User: What chemical problem does this site on a PRC-barrel domain-containing protein from unclassified Candidatus Bathyarchaeota pose for a nanobody?

The target: MFMRPSELEGKNVIETGGRILGTVSGIEFDLSSWKVTHLKVQLSYDSVESLGYKRPRLGRVEIKVPVDVVKAVSDVITIDKSIKDLRRPT

The starting nanobody: QVQLQESGGGLVQAGGSLRLSCAGSGRFSDVNANAWFRQAPGKEREFVSSIDVASGYTVYRDSVKGRFTIARDNAANAVYLQMNSLKPEDTAVYYCAAVLLSALRTYWGQGTQVTVSS

Folding the sequences together gives this model.
Amino acid sequence: MFMRPSELEGKNVIETGGRILGTVSGIEFDLSSWKVTHLKVQLSYDSVESLGYKRPRLGRVEIKVPVDVVKAVSDVITIDKSIKDLRRPT
Amino acid sequence: QVQLQESGGGLVQAGGSLRLSCAGSGRFSDVNANAWFRQAPGKEREFVSSIDVASGYTVYRDSVKGRFTIARDNAANAVYLQMNSLKPEDTAVYYCAAVLLSALRTYWGQGTQVTVSS
Repeated sequence: MFMRPSELEGKNVIETGGRILGTVSGIEFDLSSWKVTHLKVQLSYDSVESLGYKRPRLGRVEIKVPVDVVKAVSDVITIDKSIKDLRRPT
Repeated sequence: QVQLQESGGGLVQAGGSLRLSCAGSGRFSDVNANAWFRQAPGKEREFVSSIDVASGYTVYRDSVKGRFTIARDNAANAVYLQMNSLKPEDTAVYYCAAVLLSALRTYWGQGTQVTVSS
């Protein structure tokens, strides 16, 4: 089965500090439990280094955000974690 | 945001047929996909069939292919599972499920018992 997140695709994801984390690029779906588990988020330019990633030469940085941290889904998606909370160690 | 209620379960002899119904309410018209799962006593809940609402594409577990048919009636806000050539190993509680991507959630019914006697 193939589900398309067209109604979510491109929505801004807003972190607790009010900044744009990135935009929705997809979902992760667990076939055994038949549940959406994660949002796939293509990080905004400013968020890549703030989260501790190196900017790639080609493509964009994509992270997985668990749906259990999503506060609201509207014209934007709000989450209850900050960039600081999501920052990659090192 | 989506409520689901199964019906149509019961006792049937092997080789018989049953049609399960799943009545949807709330945001059922916005659901992206529907599925049937089942759980036999002492076993893990397992996938039976699904339908993608937009495309009509269906998936079946191998053991039910050719015997079971999933269908969605958009006007009736309902999903059905036609079960033919029933076997004792089909005995389980059958659950209806719906994925609403706009809410990032899956909703489940309470289940209906299907018992197939030999």

Expert: The binder must cover greasy side chains while accommodating the polar groups among them. The target presents an aromatic patch at F29 and W34, an aliphatic patch at L39, V67, V70 and V73, and an acidic E7. At the start, binder A33, A35, F37, A97, V99, T106 and W108 surround target W34, and T106 also hydrogen-bonds to its backbone. Binder L104 covers the aliphatic patch, and N32 hydrogen-bonds to target E7.

All structures and outcomes here are computed, not measured. Numbering runs sequentially along each chain, without an antibody scheme. Changes are always in the binder, and each design is built on and compared with the reference, the best so far.

User: Does A33→Y/N34→S/S50→T/L101→V make this nanobody a weaker binder?

Expert: Yes, it is predicted to be much weaker, with no reliable binding pose. In the reference, binder A33 sits against target M3 and W34, while the other changed residues only graze the target. A tyrosine ring may crowd that spot, but the changes cannot be judged separately.

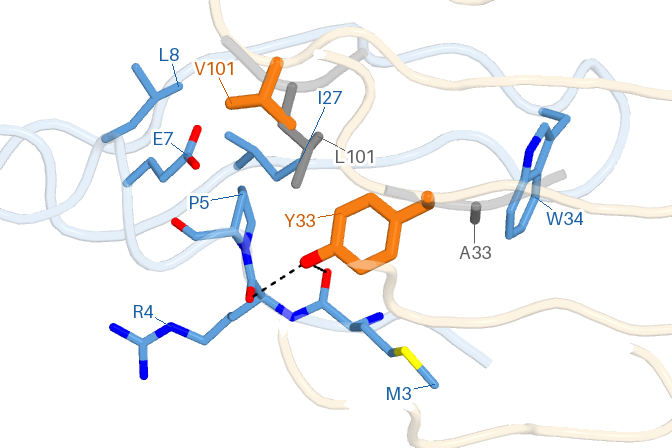
A33→Y and L101→V near target M3, E7 and W34, with old side chains in gray, new ones in orange and target residues in blue. Each close-up shows one of several predicted models, with close polar atoms joined by dashes; the description keeps to bonds found in a majority of the models.

User: How would you describe the impact of A33→V/N34→L/V99→L on binding?

Expert: Negative, going by the prediction. Binder V33 keeps target M3 and W34 and adds M1, L99 meets the same M3, F29 and W34 as the valine, and position 34 stays peripheral. The contacts do not explain the loss.

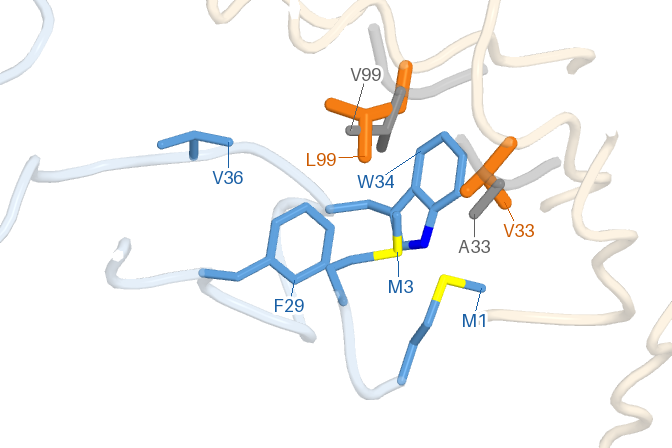
V99→L and A33→V beside target M1, M3, F29 and W34.

User: Before I order N32→S/A33→N/L104→Y, does it hurt binding?

Expert: Yes, predicted binding suffers badly, and no dependable pose emerges. Serine may be too short to reach target E7 as N32 does. Tyrosine also brings a rigid ring and a hydroxyl to the aliphatic patch, while asparagine puts a polar group where alanine meets target M3 and W34.

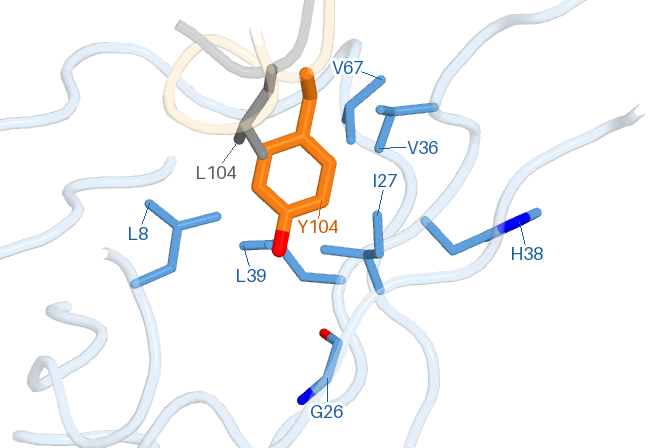
L104→Y overlaid on the reference pose, near target L8, V36, L39 and V67.

User: Is binding lower or higher after A97→S/A98→G/V99→I/T106→V?

Expert: Far lower in the prediction, which finds no convincing complex. All these CDR3 positions lie against or near target W34. Valine resembles threonine in shape but lacks its hydroxyl, a possible partner for the target backbone, and glycine may loosen the loop.

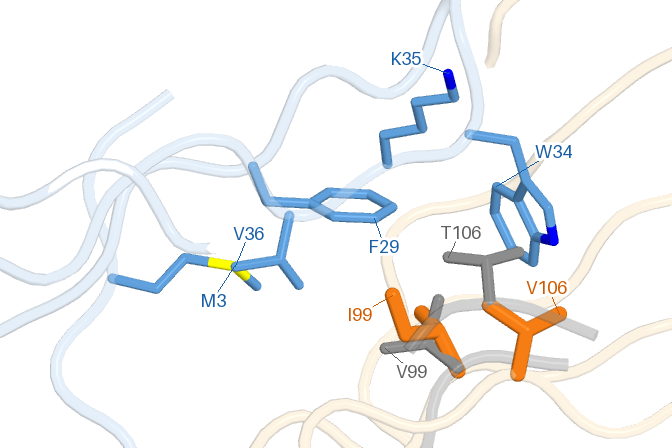
V99→I and T106→V beside target F29, W34 and K35.

User: Say whether N32→F/A35→G/L104→I raises binding.

Expert: It doesn't; predicted binding falls, and the pose shifts. Binder F32 trades the hydrogen bond to target E7 for packing against I27 and F29. G35 hardly reaches target W34, and I104 leaves the aliphatic patch for target L8 and V36. Binder S50 gains a backbone hydrogen bond and packing at target L31, but T106 loses its hydrogen bond, and A33 and V99 lose target M3. The new contacts apparently fail to repay the old.

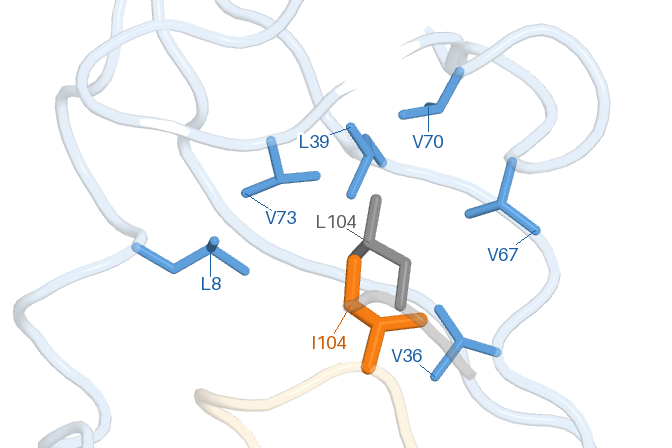
L104→I among target L8, V36, L39, V67, V70 and V73.

User: Does N32→F/Y57→F/L101→K/L104→P weaken the binder?

Expert: Yes, greatly, according to the prediction, which settles on no trustworthy pose. Phenylalanine cannot replace the hydrogen bond to target E7, and proline constrains CDR3 while removing leucine's reach into the aliphatic patch. Lysine might pair with E7, but it would also have greasy target L8 and I27 nearby.

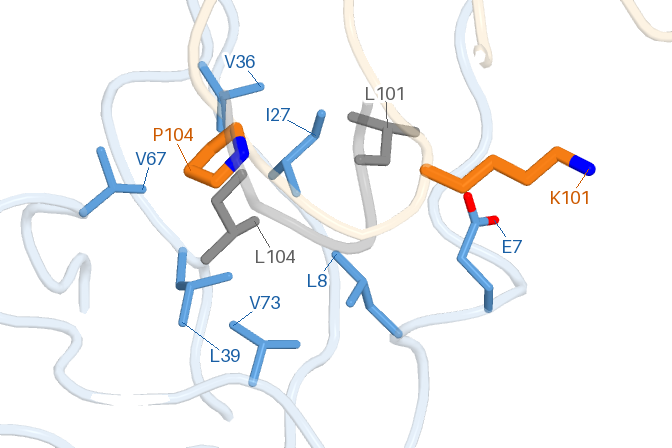
L104→P and L101→K overlaid on the reference pose, near target E7, L8, L39 and V67.

User: What is the impact of N34→W/V99→F/L104→F/T106→E?

Expert: Strongly negative, most likely, with no credible pose predicted. Aromatic rings replace smaller side chains, including those covering target F29 and the aliphatic patch, so crowding is plausible. Glutamate also puts a charge where binder T106 lies against target W34.

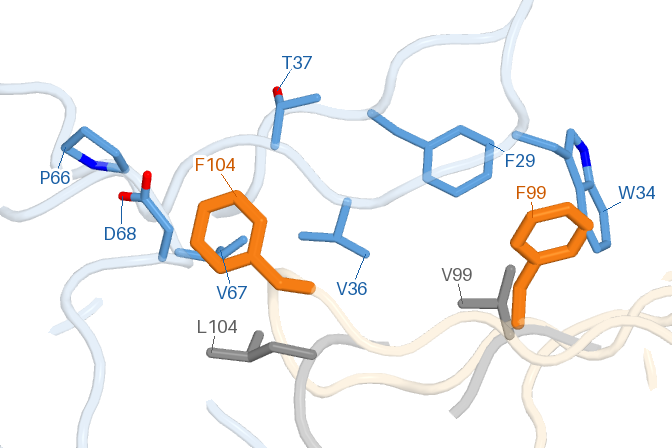
L104→F and V99→F overlaid on the reference pose, near target F29, W34, V36 and V67.

User: Would ordering A33→F/S50→L/L101→R/T106→F cost me binding?

Expert: Yes, predicted binding drops sharply, and the binder finds no clear placement. Binder A33 and T106 already touch target W34, so rings there may not fit. Any attraction between arginine and target E7 is not enough to rescue this combination.

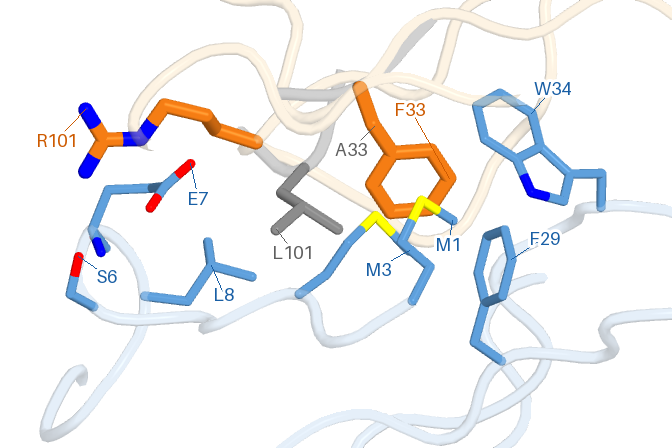
L101→R and A33→F overlaid on the reference pose, near target M3, E7, L8 and W34.

User: Is binding lower or higher with S50→T/Y57→W/V99→I/L101→V?

Expert: Much lower, by prediction, without a reliable pose. Of the original residues, only binder V99 makes firm contact, with target M3, F29 and W34. Apart from the tryptophan these changes are conservative, and the old contacts do not explain so large a loss.

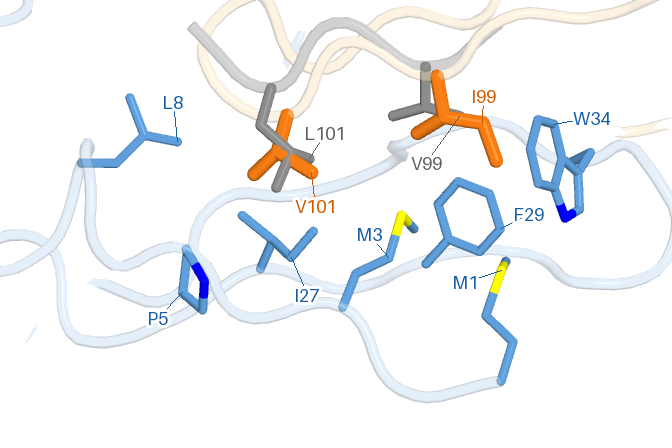
L101→V and V99→I overlaid on the reference pose, near target M3, P5, F29 and W34.

User: Tell me whether S50→Q/V53→A/V99→L/L101→I raises binding.

Expert: It does in the prediction, so this design becomes the reference and all its changes carry forward. Binder Q50 hydrogen-bonds to target W34, which serine only brushed, plausibly because the longer amide can reach it. I101 rests against target P5, E7, L8 and I27, where leucine was loose, suggesting a better fit of shape.

Binder L99 keeps target F29 and W34 but gives up M3, and position 53 makes no lasting contact. Binder A33 also loses target M3, and W108 loses target W34. The hydrogen bond and firmer packing could outweigh those losses, though neither is tested alone.

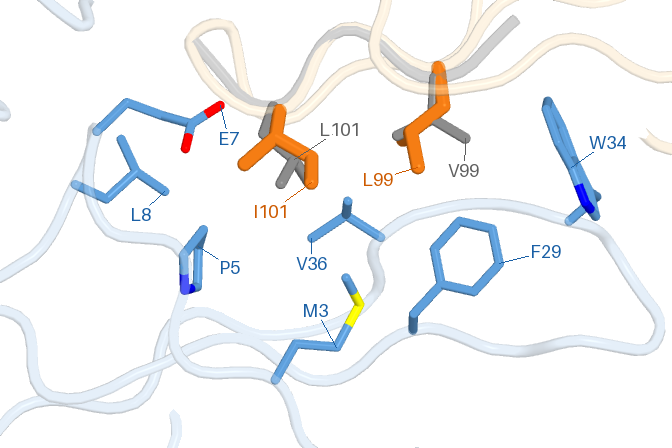
L101→I and V99→L beside target P5, E7, L8, F29 and W34.

User: Does N34→Q/L99→M/L104→F make it a weaker binder?

Expert: Yes, far weaker in the prediction. Binder M99 exchanges target F29 for M3 and V36 while keeping W34. F104 still covers the aliphatic patch but swaps target L8 for V36, and Q34 stays marginal. Binder I101 loses target I27, although contacts appear elsewhere, including a hydrogen bond from binder R45 to the backbone of target S32. Poorer fit is possible, but the contacts hardly account for the size of the drop.

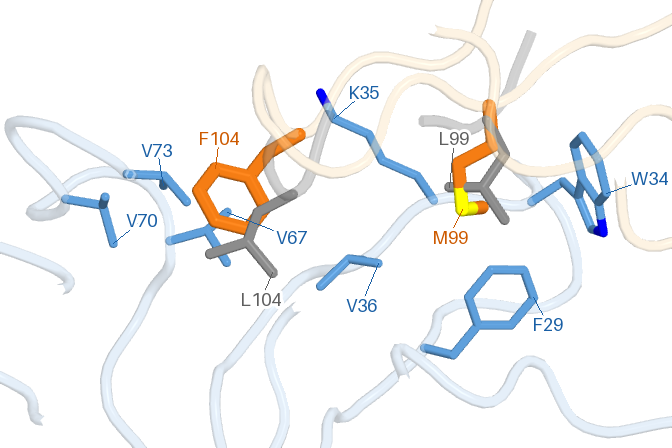
L104→F and L99→M beside target F29, W34, V36, V67 and V73.

User: How would you describe the effect of N32→D/Q50→S/I101→L/S102→G?

Expert: Negative, the prediction says. Binder D32 gains a salt bridge and a backbone hydrogen bond with target R4, but sits close to the like charge of E7. Reverting positions 50 and 101 removes the hydrogen bond to target W34 and loosens the packing around P5 and L8. Position 102 stays marginal. Repulsion, the reversions or both could be responsible.

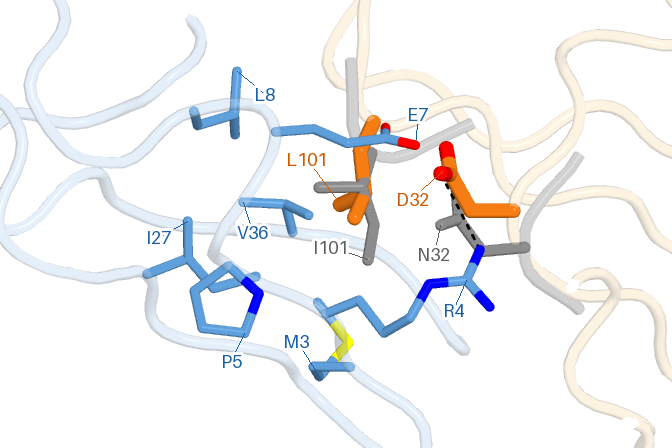
I101→L and N32→D beside target R4, P5, E7 and L8.

User: Before L99→V/S102→P/L104→A/T106→K goes on my order sheet, does it hurt binding?

Expert: Yes, severely in the prediction, and no dependable pose remains. Alanine is probably too small to cover the aliphatic patch, and proline may distort CDR3. Lysine puts a positive charge where binder T106 touches target W34 and the likewise positive K35.

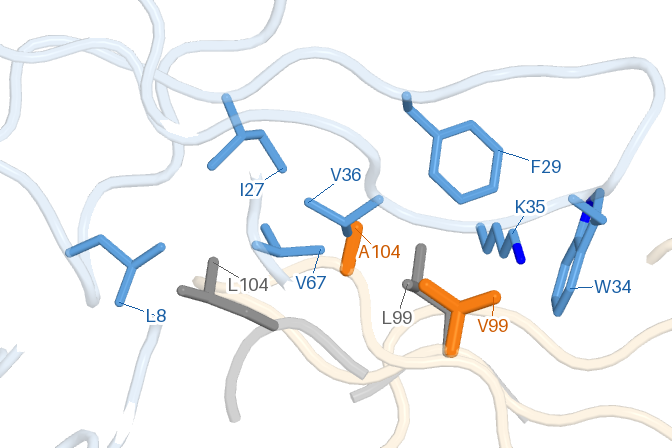
L104→A and L99→V overlaid on the reference pose, near target F29, W34, K35 and V67.

User: Does binding end up lower or higher after N34→V/L99→F/S102→Y?

Expert: Far lower, as predicted, with no convincing complex. Binder L99 fits against target F29 and W34, and a rigid ring may be too bulky there. Positions 34 and 102 make little contact in the reference, so their part is unclear.

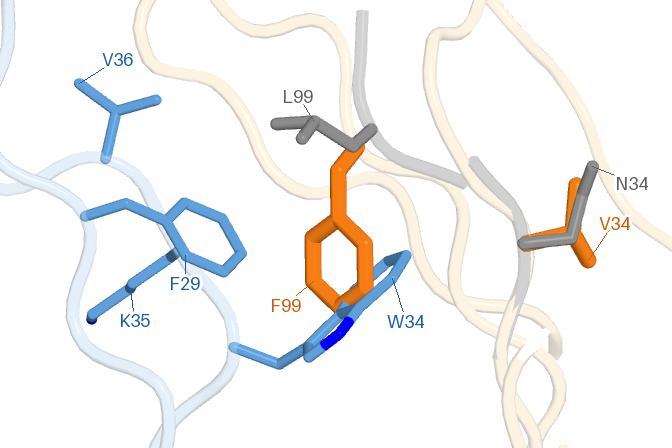
L99→F and N34→V overlaid on the reference pose, near target F29, W34 and V36.

User: Say whether A33→K/A54→G/S102→L raises binding.

Expert: It does, by prediction, and this design becomes the reference with all its changes kept. Binder L102 packs against target E7, which serine only skimmed, presumably along the glutamate's carbon stem. K33 keeps alanine's contact with target W34; its flexible chain may lie against the ring while leaving the charge exposed. Position 54 stays off the interface. Binder I101 loses target I27 and L104 loses target L8, so the added packing is only a tentative explanation.

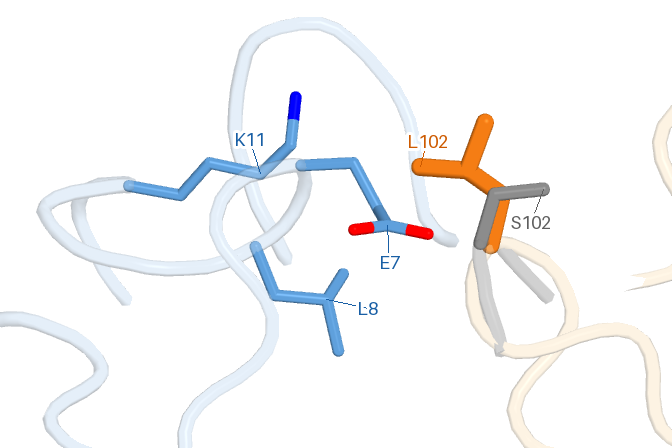
S102→L beside target E7, L8 and K11.

User: Is the nanobody a weaker binder with I101→L/L102→F/L104→G?

Expert: Yes, predicted binding is much weaker, and no reliable pose is found. Glycine removes the side chain covering target V36 and the aliphatic patch. Leucine at 101 sat only loosely against the target in earlier designs, and a ring at 102 may fit poorly beside target E7.

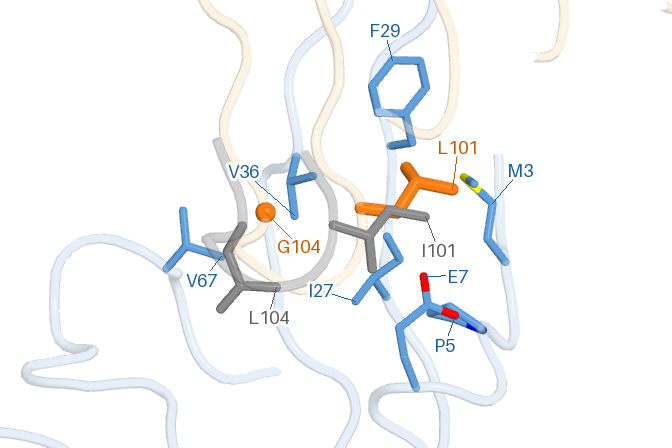
L104→G and I101→L overlaid on the reference pose, near target P5, E7, V36 and V67.

User: What impact does N32→S/N34→D/L102→Q/L104→K have on binding?

Expert: A heavily negative one is predicted, with no credible pose. Lysine would bring a charge into the aliphatic patch, which is usually costly. Serine and glutamine also replace residues that hydrogen-bond to and pack against target E7, so the blame may be shared.

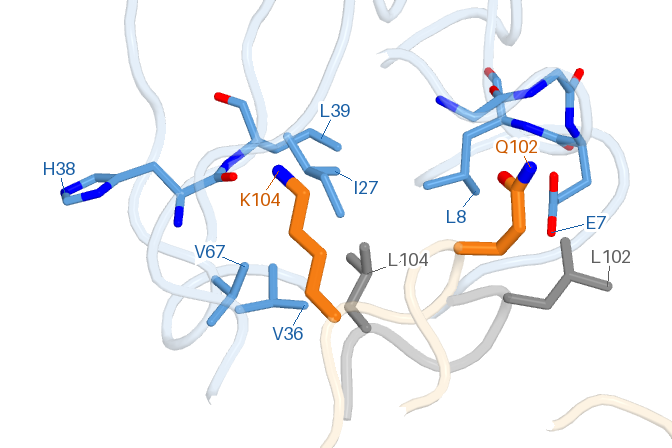
L104→K and L102→Q overlaid on the reference pose, near target E7, L8, L39 and V67.

User: Which design is best overall, and what does this target want?

Expert: The best carries A33→K/S50→Q/V53→A/A54→G/V99→L/L101→I/S102→L. It is predicted to bind far better than the start, with a confidently modelled interface.

Its sequence: QVQLQESGGGLVQAGGSLRLSCAGSGRFSDVNKNAWFRQAPGKEREFVSQIDAGSGYTVYRDSVKGRFTIARDNAANAVYLQMNSLKPEDTAVYYCAALLILALRTYWGQGTQVTVSS

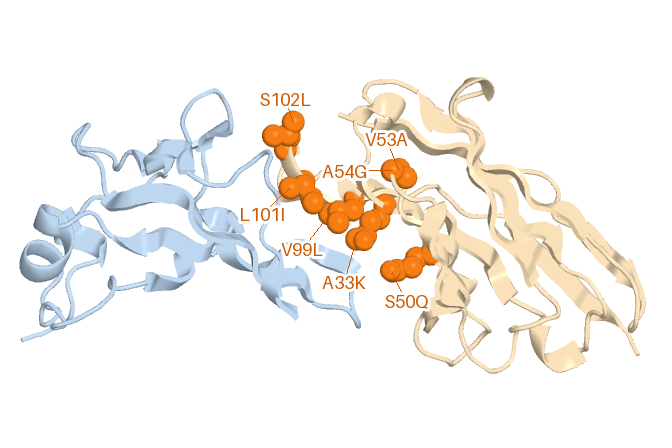
The whole final complex, with the target pale blue, the binder pale orange and side chains that differ from the start as orange spheres.

The predictions favor enclosing target W34 with small binder residues at 35 and 97, the framework aromatics F37 and W108, lysine at 33, and a leucine at 99 that also reaches target F29. Binder Q50 and T106 supply hydrogen bonds to that tryptophan. Around target E7, they favor a neutral amide at binder 32 and aliphatic packing from I101 and L102. For the aliphatic patch they favor L104, since every design replacing it fares worse.

They disfavor aromatic rings at binder 33, 99, 102 and 104, charges at 101, 104 and 106, an acid at 32, and shrinking 104. Designs replacing binder N34 also all lose, despite its slight contact. Because changes always come in groups, these preferences are inferences from combinations, and no single residue is shown to be decisive.